Designing a nanobody against a Gemmatimonas four-helix bundle

The target was a four-helix bundle protein from Gemmatimonas. Its binding site was a mostly helical surface combining aromatic, charged and small polar side chains.

Target sequence: MQDPANIQAWHRAIELAVRVHRITRSIRRAEAPGLASQLRRAVGSIPTNIAEGVGQPTAADCARFLSYAISSAFEVESHLVLAEKLGLRLPGIGDAIDETRQVRRMTYGLRQHFVRKAADEKAAAKGKEASRPSDLPPPP

Starting nanobody (VHH, 114 residues): QVQLVESGGGLVQVGGSLRLSCVVSGSIFSIYVVGWYRQAPGKRREMVADIAHNGLAHYAGSVKGRFTISRDNAKKTSYLQMNNVKPEDTGVYYCRLQMLGGYWGQGTQVTVSS

Modelled complex:
Amino acid sequence: MQDPANIQAWHRAIELAVRVHRITRSIRRAEAPGLASQLRRAVGSIPTNIAEGVGQPTAADCARFLSYAISSAFEVESHLVLAEKLGLRLPGIGDAIDETRQVRRMTYGLRQHFVRKAADEKAAAKGKEASRPSDLPPPP
Amino acid sequence: QVQLVESGGGLVQVGGSLRLSCVVSGSIFSIYVVGWYRQAPGKRREMVADIAHNGLAHYAGSVKGRFTISRDNAKKTSYLQMNNVKPEDTGVYYCRLQMLGGYWGQGTQVTVSS
């Protein structure tokens, strides 16, 4: 990861994953069956998809994996907000919700950069197609 | 360690259907993107479809509307349903697990005949 924005997004996603993993240790299975495993799965996917995206050879592929990371971040936020609204007493949950939102917004900004870059790459490729040779008679 | 085993390849007639499976053995499957790629003789390996942990999927334009990728996290398995196959779908199909720069299966041959 050589771009400072990519490094920042990935690093914060890793720290978010650690934070959410700690929160899941306080979730009692009887109160919220499956919630801890769903949270761990979703939050672990954020940094892995950011890392995969920034290593891709094309900007379109970068944007695809960043879209997966953003989807995972929405999933984490949804579970945490629901847990809070249901009254589960999870220390640090408010800060985790805030951090999830920040990671999602940062990753979205990064994705939009690659969406614009992908449009530029597509336009360059179309320009090459538009220069196809005209029909010429065969040489004698 | 981590192993991916594709199955379900074979001979299929143009316009027919085939279902490929990729079984992953290892400690972690549920957080990683699983992808299907294919390679025709003399061509580069190309992405066909991939699917995130939560079912969000992307398809190559050449297969969109004809192929469907799915996953079953409990079985550590991804499926590629190939419908309305065309001769250009012929090739070796590989599954890939995102983890550690990508793990690949050995591939399964799909041959589309008229």
């Amino acid at each position: 990861m050589q771009d400072p924005a990519n490094i920042q997004a990935w690093h914060r996603a890793i720290e978010l994953a650690v934070r959410v993993h700690r929160i899941t240790r306080s979730i009692r299975r009887a109160e919220a069956p499956g919630l801890a495993s769903q949270l761990r799965r979703a939050v672990g996917s954020i940094p892995t998809n950011i890392a995969e995206g920034v290593g891709q050879p094309t900007a379109a592929d970068c944007a695809r994996f960043l879209s997966y990371a953003i989807s995972s971040a929405f999933e984490v936020e949804s579970h945490l907000v629901l847990a809070e609204k249901l009254g589960l007493r999870l220390p640090g949950i408010g800060d985790a919700i805030d951090e999830t939102r920040q990671v999602r917004r940062m990753t979205y900004g990064l994705r939009q950069h690659f969406v614009r870059k992908a449009a530029d790459e597509k336009a360059a490729a179309k320009g090459k197609e538009a220069s196809r040779p005209s029909d010429l008679p065969p040489p004698p | 360690q981590v192993q991916l085993v594709e199955s379900g390849g074979g001979l299929v007639q143009v316009g027919g259907s085939l279902r490929l499976s990729c079984v992953v053995s290892g400690s972690i499957f549920s957080i990683y993107v699983v992808g299907w790629y294919r390679q025709a003789p003399g061509k580069r390996r190309e992405m066909v479809a991939d699917i995130a942990h939560n079912g969000l999927a992307h398809y190559a334009g050449s297969v969109k509307g004809r192929f469907t990728i799915s996953r079953d996290n409990a079985k550590k398995t991804s499926y590629l349903q190939m419908n309305n196959v065309k001769p250009e779908d012929t090739g070796v199909y590989y599954c890939r697990l995102q983890m550690l720069g990508g793990y690949w299966g050995q591939g399964t041959q799909v041959t589309v005949s008229s």

All structures and binding outcomes here were predicted rather than measured. Residues are numbered sequentially along each chain, not by an antibody scheme.

In the starting model, the binder's CDR1 laid S30 and I31 against target R41, Y32 against target T48, and V33 against target F65 and Y68. In CDR2, D50, A52, L56 and H58 gathered around target Y68, while H53 and N54 made hydrogen bonds nearby. In CDR3, R96 and Q98 met target E52. Each mutant was compared with the parent sequence, meaning the best design up to that point.

Carrying I31->V, the binder was predicted to bind less well than the parent sequence. I31 had rested against target R41 and made a backbone hydrogen bond to target S45. Valine is one carbon smaller and may have covered the arginine less well, but the mutant could not be placed reliably enough to tell.

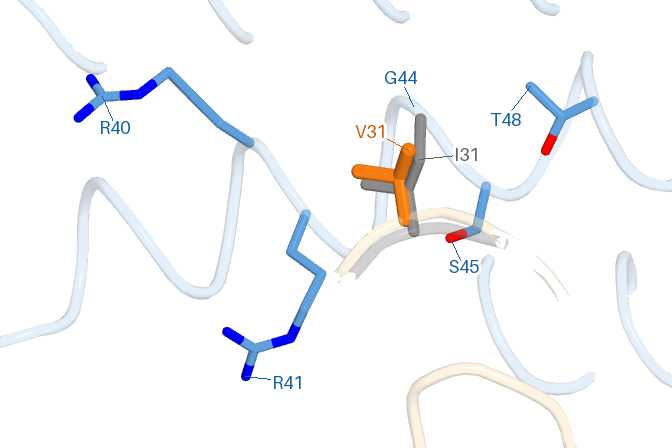
I31->V beside target R41, S45 and T48, with the old side chain gray, the new one orange and target residues blue. In every panel, a dashed line is a polar contact in that particular model; the text goes by what most predictions agree on, which may be fewer bonds.

V33->Y was expected to weaken binding greatly. V33 had sat against the rings of target F65 and Y68, and with tyrosine no dependable complex emerged. The space probably suited a compact hydrophobic group and could not take another ring.

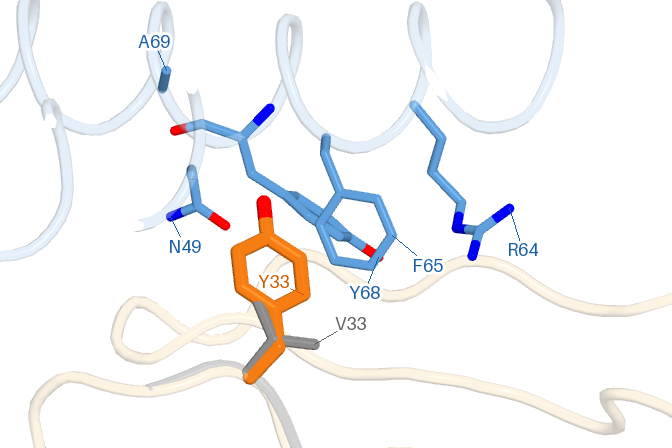
V33->Y laid onto the parent's pose, near target F65 and Y68.

With Q98->P, predicted binding held about steady. In CDR3, Q98 had touched target E52 and hydrogen-bonded to target N49 and the T48 backbone. Proline instead lay against target E52 and F65, and binder M99 gained contact with E52. However, binder R96 lost its salt bridge to E52, and binder H58 loosened its hold on target Y68. Gains and losses apparently cancelled, and the mutation was not kept.

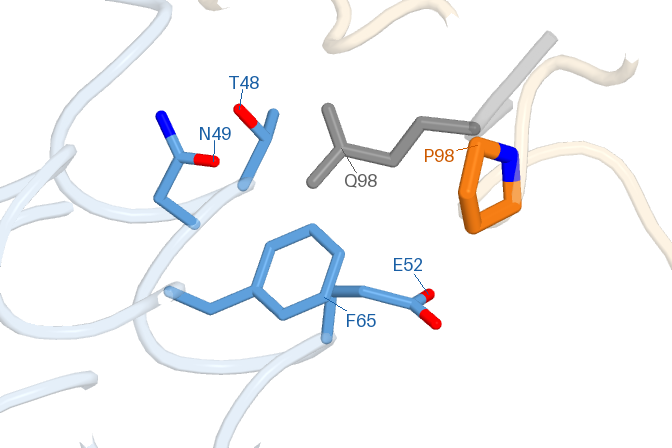
Q98->P with target T48, N49, E52 and F65.

Modelled engagement of the target by the Y32->W mutant waned sharply. Y32 had leaned on target T48, whereas the tryptophan mutant had no trustworthy placement. The larger indole may have fitted poorly, despite being aromatic too.

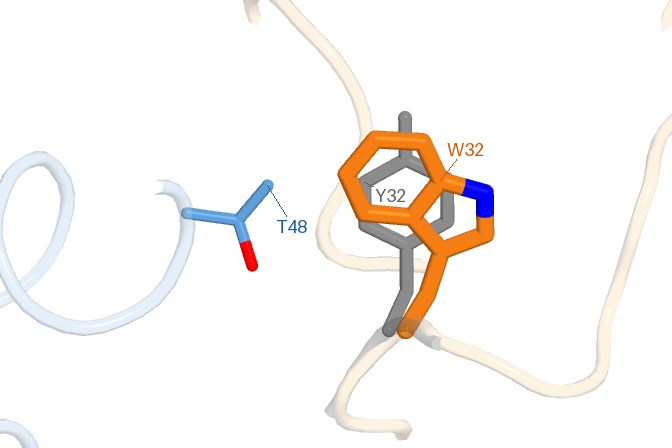
Y32->W beside target T48.

R96->Y amounted to a downgrade in predicted binding. R96 had formed a salt bridge with target E52, which neutral tyrosine cannot reproduce. That loss was a plausible cause, although the mutant's arrangement on the target was too uncertain to confirm it.

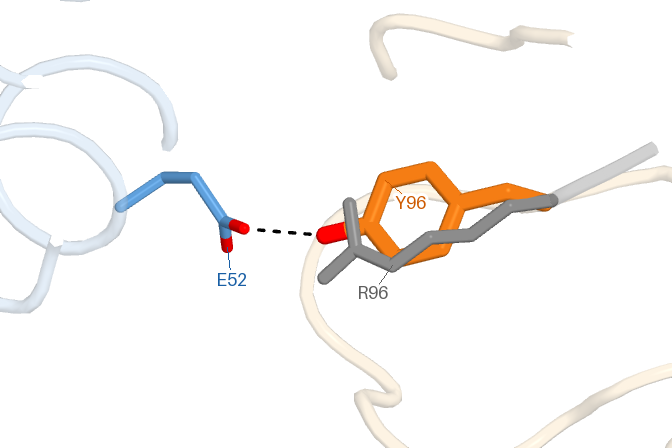
R96->Y beside target E52.

For Y32->T, the computed result was a loss of binding relative to the parent sequence. Threonine only grazed target T48, binder Q98 lost its hydrogen bond to that residue's backbone, and binder H58 lost contacts with target Y68. New packing of Q98 on target F65 did not compensate. With both a larger and a smaller replacement faring worse, tyrosine seemed well sized for this spot.

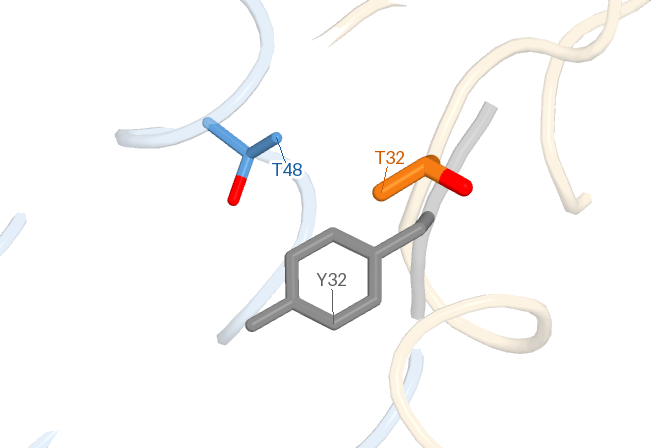
Y32->T beside target T48.

Carrying I31->Y, the binder was impaired in predicted binding. Tyrosine kept the contacts with target R41 and S45, reached target G44 and added a backbone hydrogen bond to T48. CDR3 gained packing on target F65 and A51, but binder Q98 lost its hydrogen bonds. These exchanges did not clearly explain the decline, though together with the valine result they suggested that isoleucine's shape mattered.

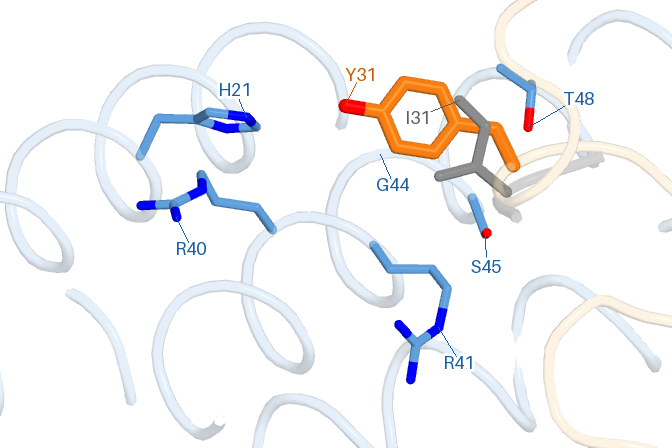
I31->Y with target R41, G44, S45 and T48.

D50->K was expected to weaken binding severely. In CDR2, D50 had formed a salt bridge with target R64 and hydrogen-bonded to target Y68, lying against both. The mutant gave no credible bound arrangement. Lysine presumably removed those bonds and brought a positive charge up to the arginine.

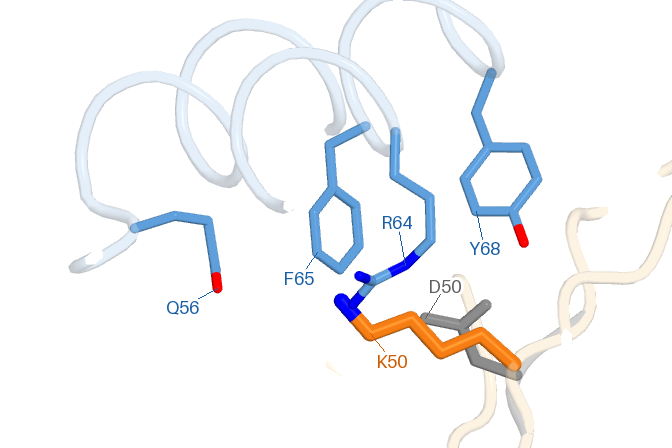
D50->K laid onto the parent's pose, near target R64 and Y68.

With H58->F, computed binding stayed roughly level. Phenylalanine preserved this CDR2 position's packing on target R64 and Y68 and its backbone hydrogen bond, but lost histidine's side-chain bond to Y68. Binder Q98 also traded its hydrogen bonds for contact with target F65. A flat ring appeared sufficient at position 58, but the parent sequence was retained.

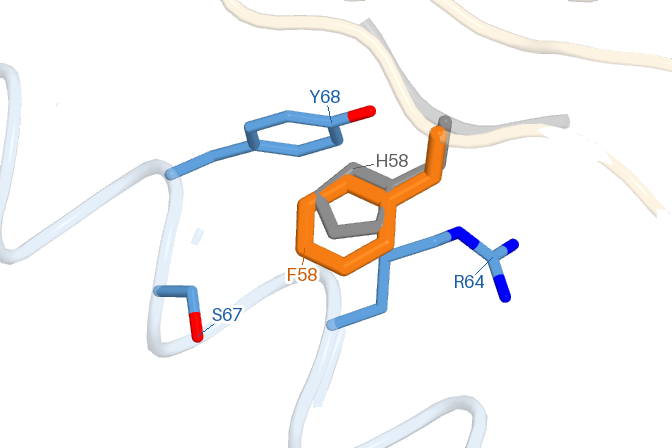
H58->F with target R64, S67 and Y68.

Predicted engagement by the D50->Y mutant fell steeply. Aspartate's bonds to target R64 and Y68 gave way to a complex that could not be modelled with confidence. Since tyrosine is neutral, charge repulsion could not explain both this and the lysine result. Loss of the carboxylate or added bulk could.

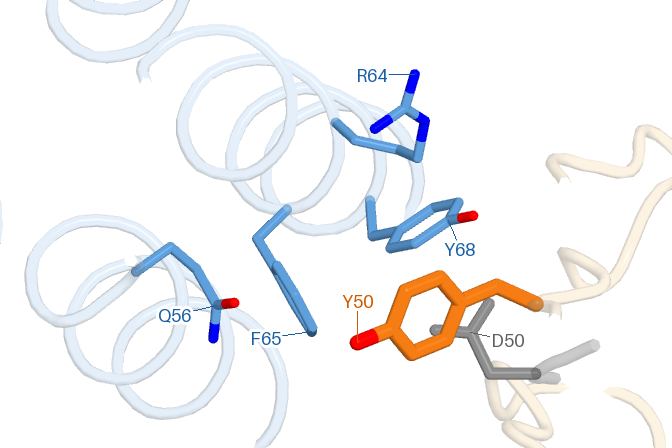
D50->Y with target Q56, R64, F65 and Y68.

M99->R was a large upgrade to predicted binding, and this mutant became the parent sequence. Neither methionine nor arginine at this CDR3 position made lasting contact with the target. Elsewhere, binder M47 came to touch target R64, and binder Q98 lost its hydrogen bond to the target's T48 backbone. These shifts did not account for so large a gain. An effect on loop conformation or on longer-range electrostatics was possible.

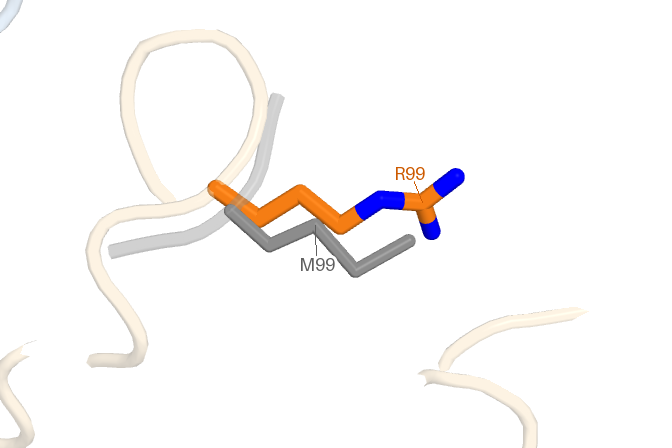
M99->R, with no target residue close enough to be drawn.

For H53->P, made on the new parent, the result was a loss in predicted binding. In CDR2, H53 had nestled against target R41, A42, S45 and S72 and hydrogen-bonded to S45, S72 and E75. Proline kept only the packing on R41 and S45. Binder I31 shifted its backbone bond from target S45 to T48, and binder S30 and M47 lost their contacts. Histidine's polar ring probably tied neighbouring target helices to the loop in a way proline could not.

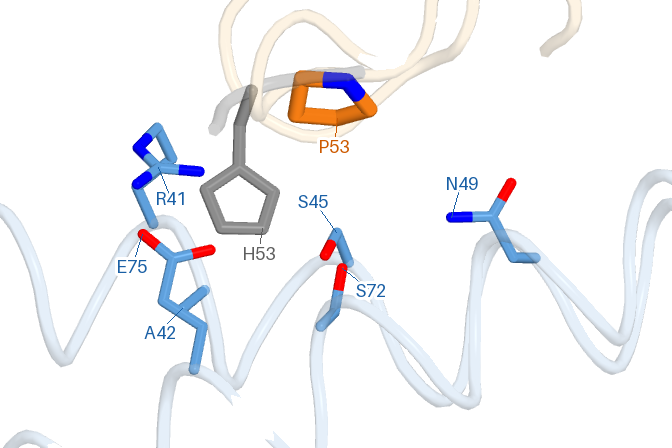
H53->P with target R41, A42, S45, S72 and E75.

Carrying D50->G, the binder was predicted to be greatly impaired. Glycine removed the side chain that had held target R64 and Y68, and no reliable complex was found. Bulk could not be blamed this time, so the simplest reading of the lysine, tyrosine and glycine mutants was that the carboxylate itself mattered.

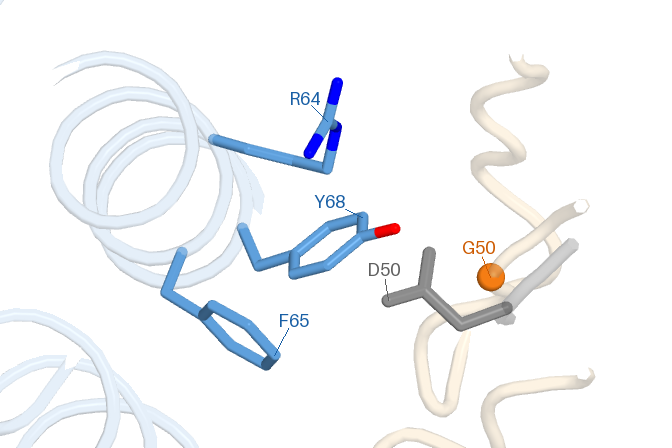
D50->G with target R64, F65 and Y68.

L56->F was expected to weaken binding. Both side chains lay against target Y68 from CDR2, and no other contact changed, so the contacts left the result unexplained. Leucine may simply have fitted the tyrosine better than a rigid ring did.

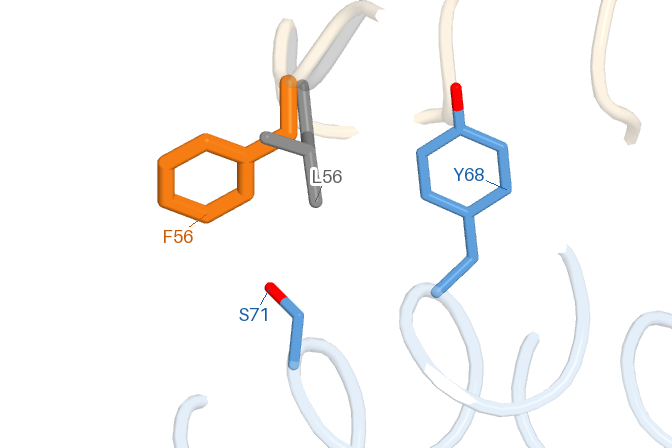
L56->F with target Y68 and S71.

With N54->T, modelled binding deteriorated. In this parent, N54 had hydrogen-bonded to target S71 and E75. Threonine touched both but bonded only to S71, and its CDR2 neighbour H53 lost packing on target R41 and S72. The shorter, branched side chain seemed to lack the amide's reach and to disturb the histidine.

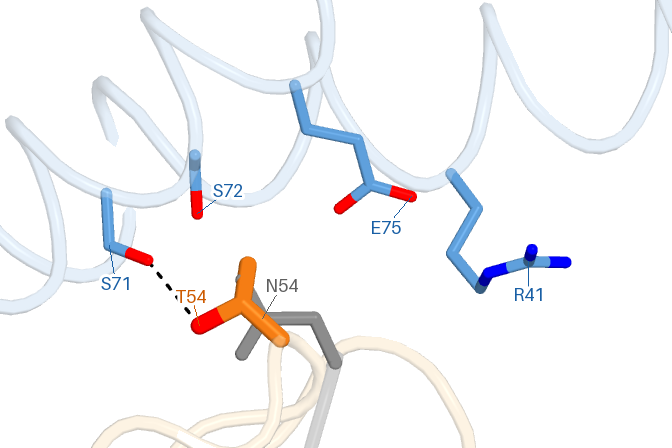
N54->T with target R41, S71, S72 and E75.

Predicted engagement by the Q98->F mutant intensified, and the mutation was kept. Phenylalanine gave up glutamine's hydrogen bond to target N49, stayed against E52 and added packing on F65, while binder M47 lost contact with target R64. Proline had reached the same target residues without a gain, so the aromatic ring probably made the difference, although proline had been tried before M99->R was present.

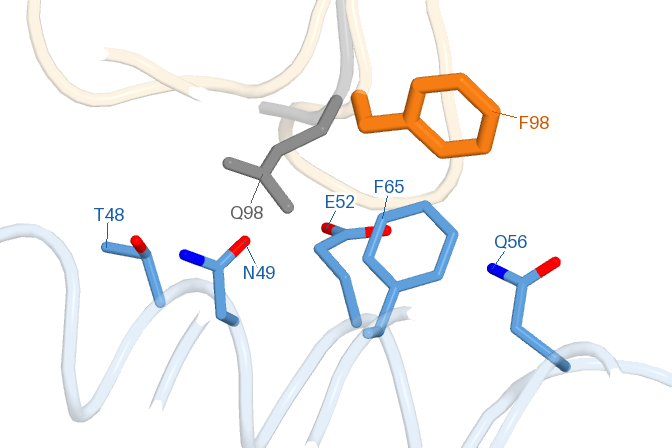
Q98->F with target N49, E52 and F65.

The best design overall was Q98->F/M99->R, predicted to bind far better than the starting nanobody. Its confidently modelled interface retained most CDR1 and CDR2 contacts. Target E52 now met binder F98 and the backbone of L100 and G101, and its salt bridge to binder R96 no longer appeared.

Final sequence: QVQLVESGGGLVQVGGSLRLSCVVSGSIFSIYVVGWYRQAPGKRREMVADIAHNGLAHYAGSVKGRFTISRDNAKKTSYLQMNNVKPEDTGVYYCRLFRLGGYWGQGTQVTVSS

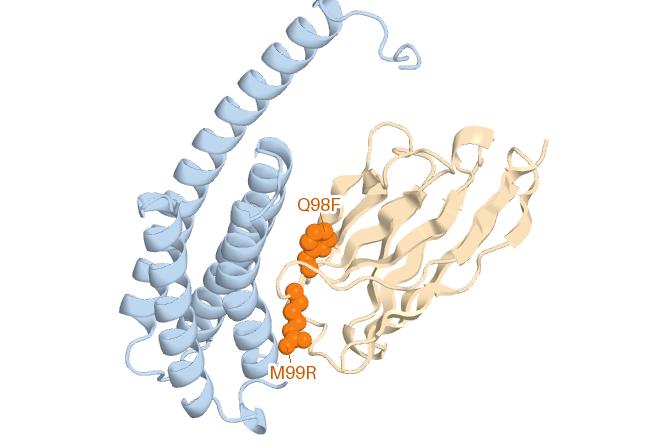
The final complex, with the target pale blue, the binder pale orange and the Q98->F/M99->R side chains as orange spheres.

The predictions favored a binder built around target R64, F65 and Y68, with aspartate at binder position 50 for the salt bridge and hydrogen bonding, compact valine at 33, leucine at 56, a flat ring at 58 and phenylalanine at 98. The polar patch of target S45, S71, S72 and E75 was best served by hydrogen bonds from binder H53 and N54, and target R41 and T48 by binder I31 and Y32. Arginine was favored at 96 and strongly so at 99, though neither contacted the target steadily in the final model. The changes most to avoid were removing the carboxylate at 50 and introducing larger aromatics at 32 or 33, followed by resizing 31, shrinking 32, placing a ring at 56 or 96, and giving up hydrogen bonds at 53 or 54.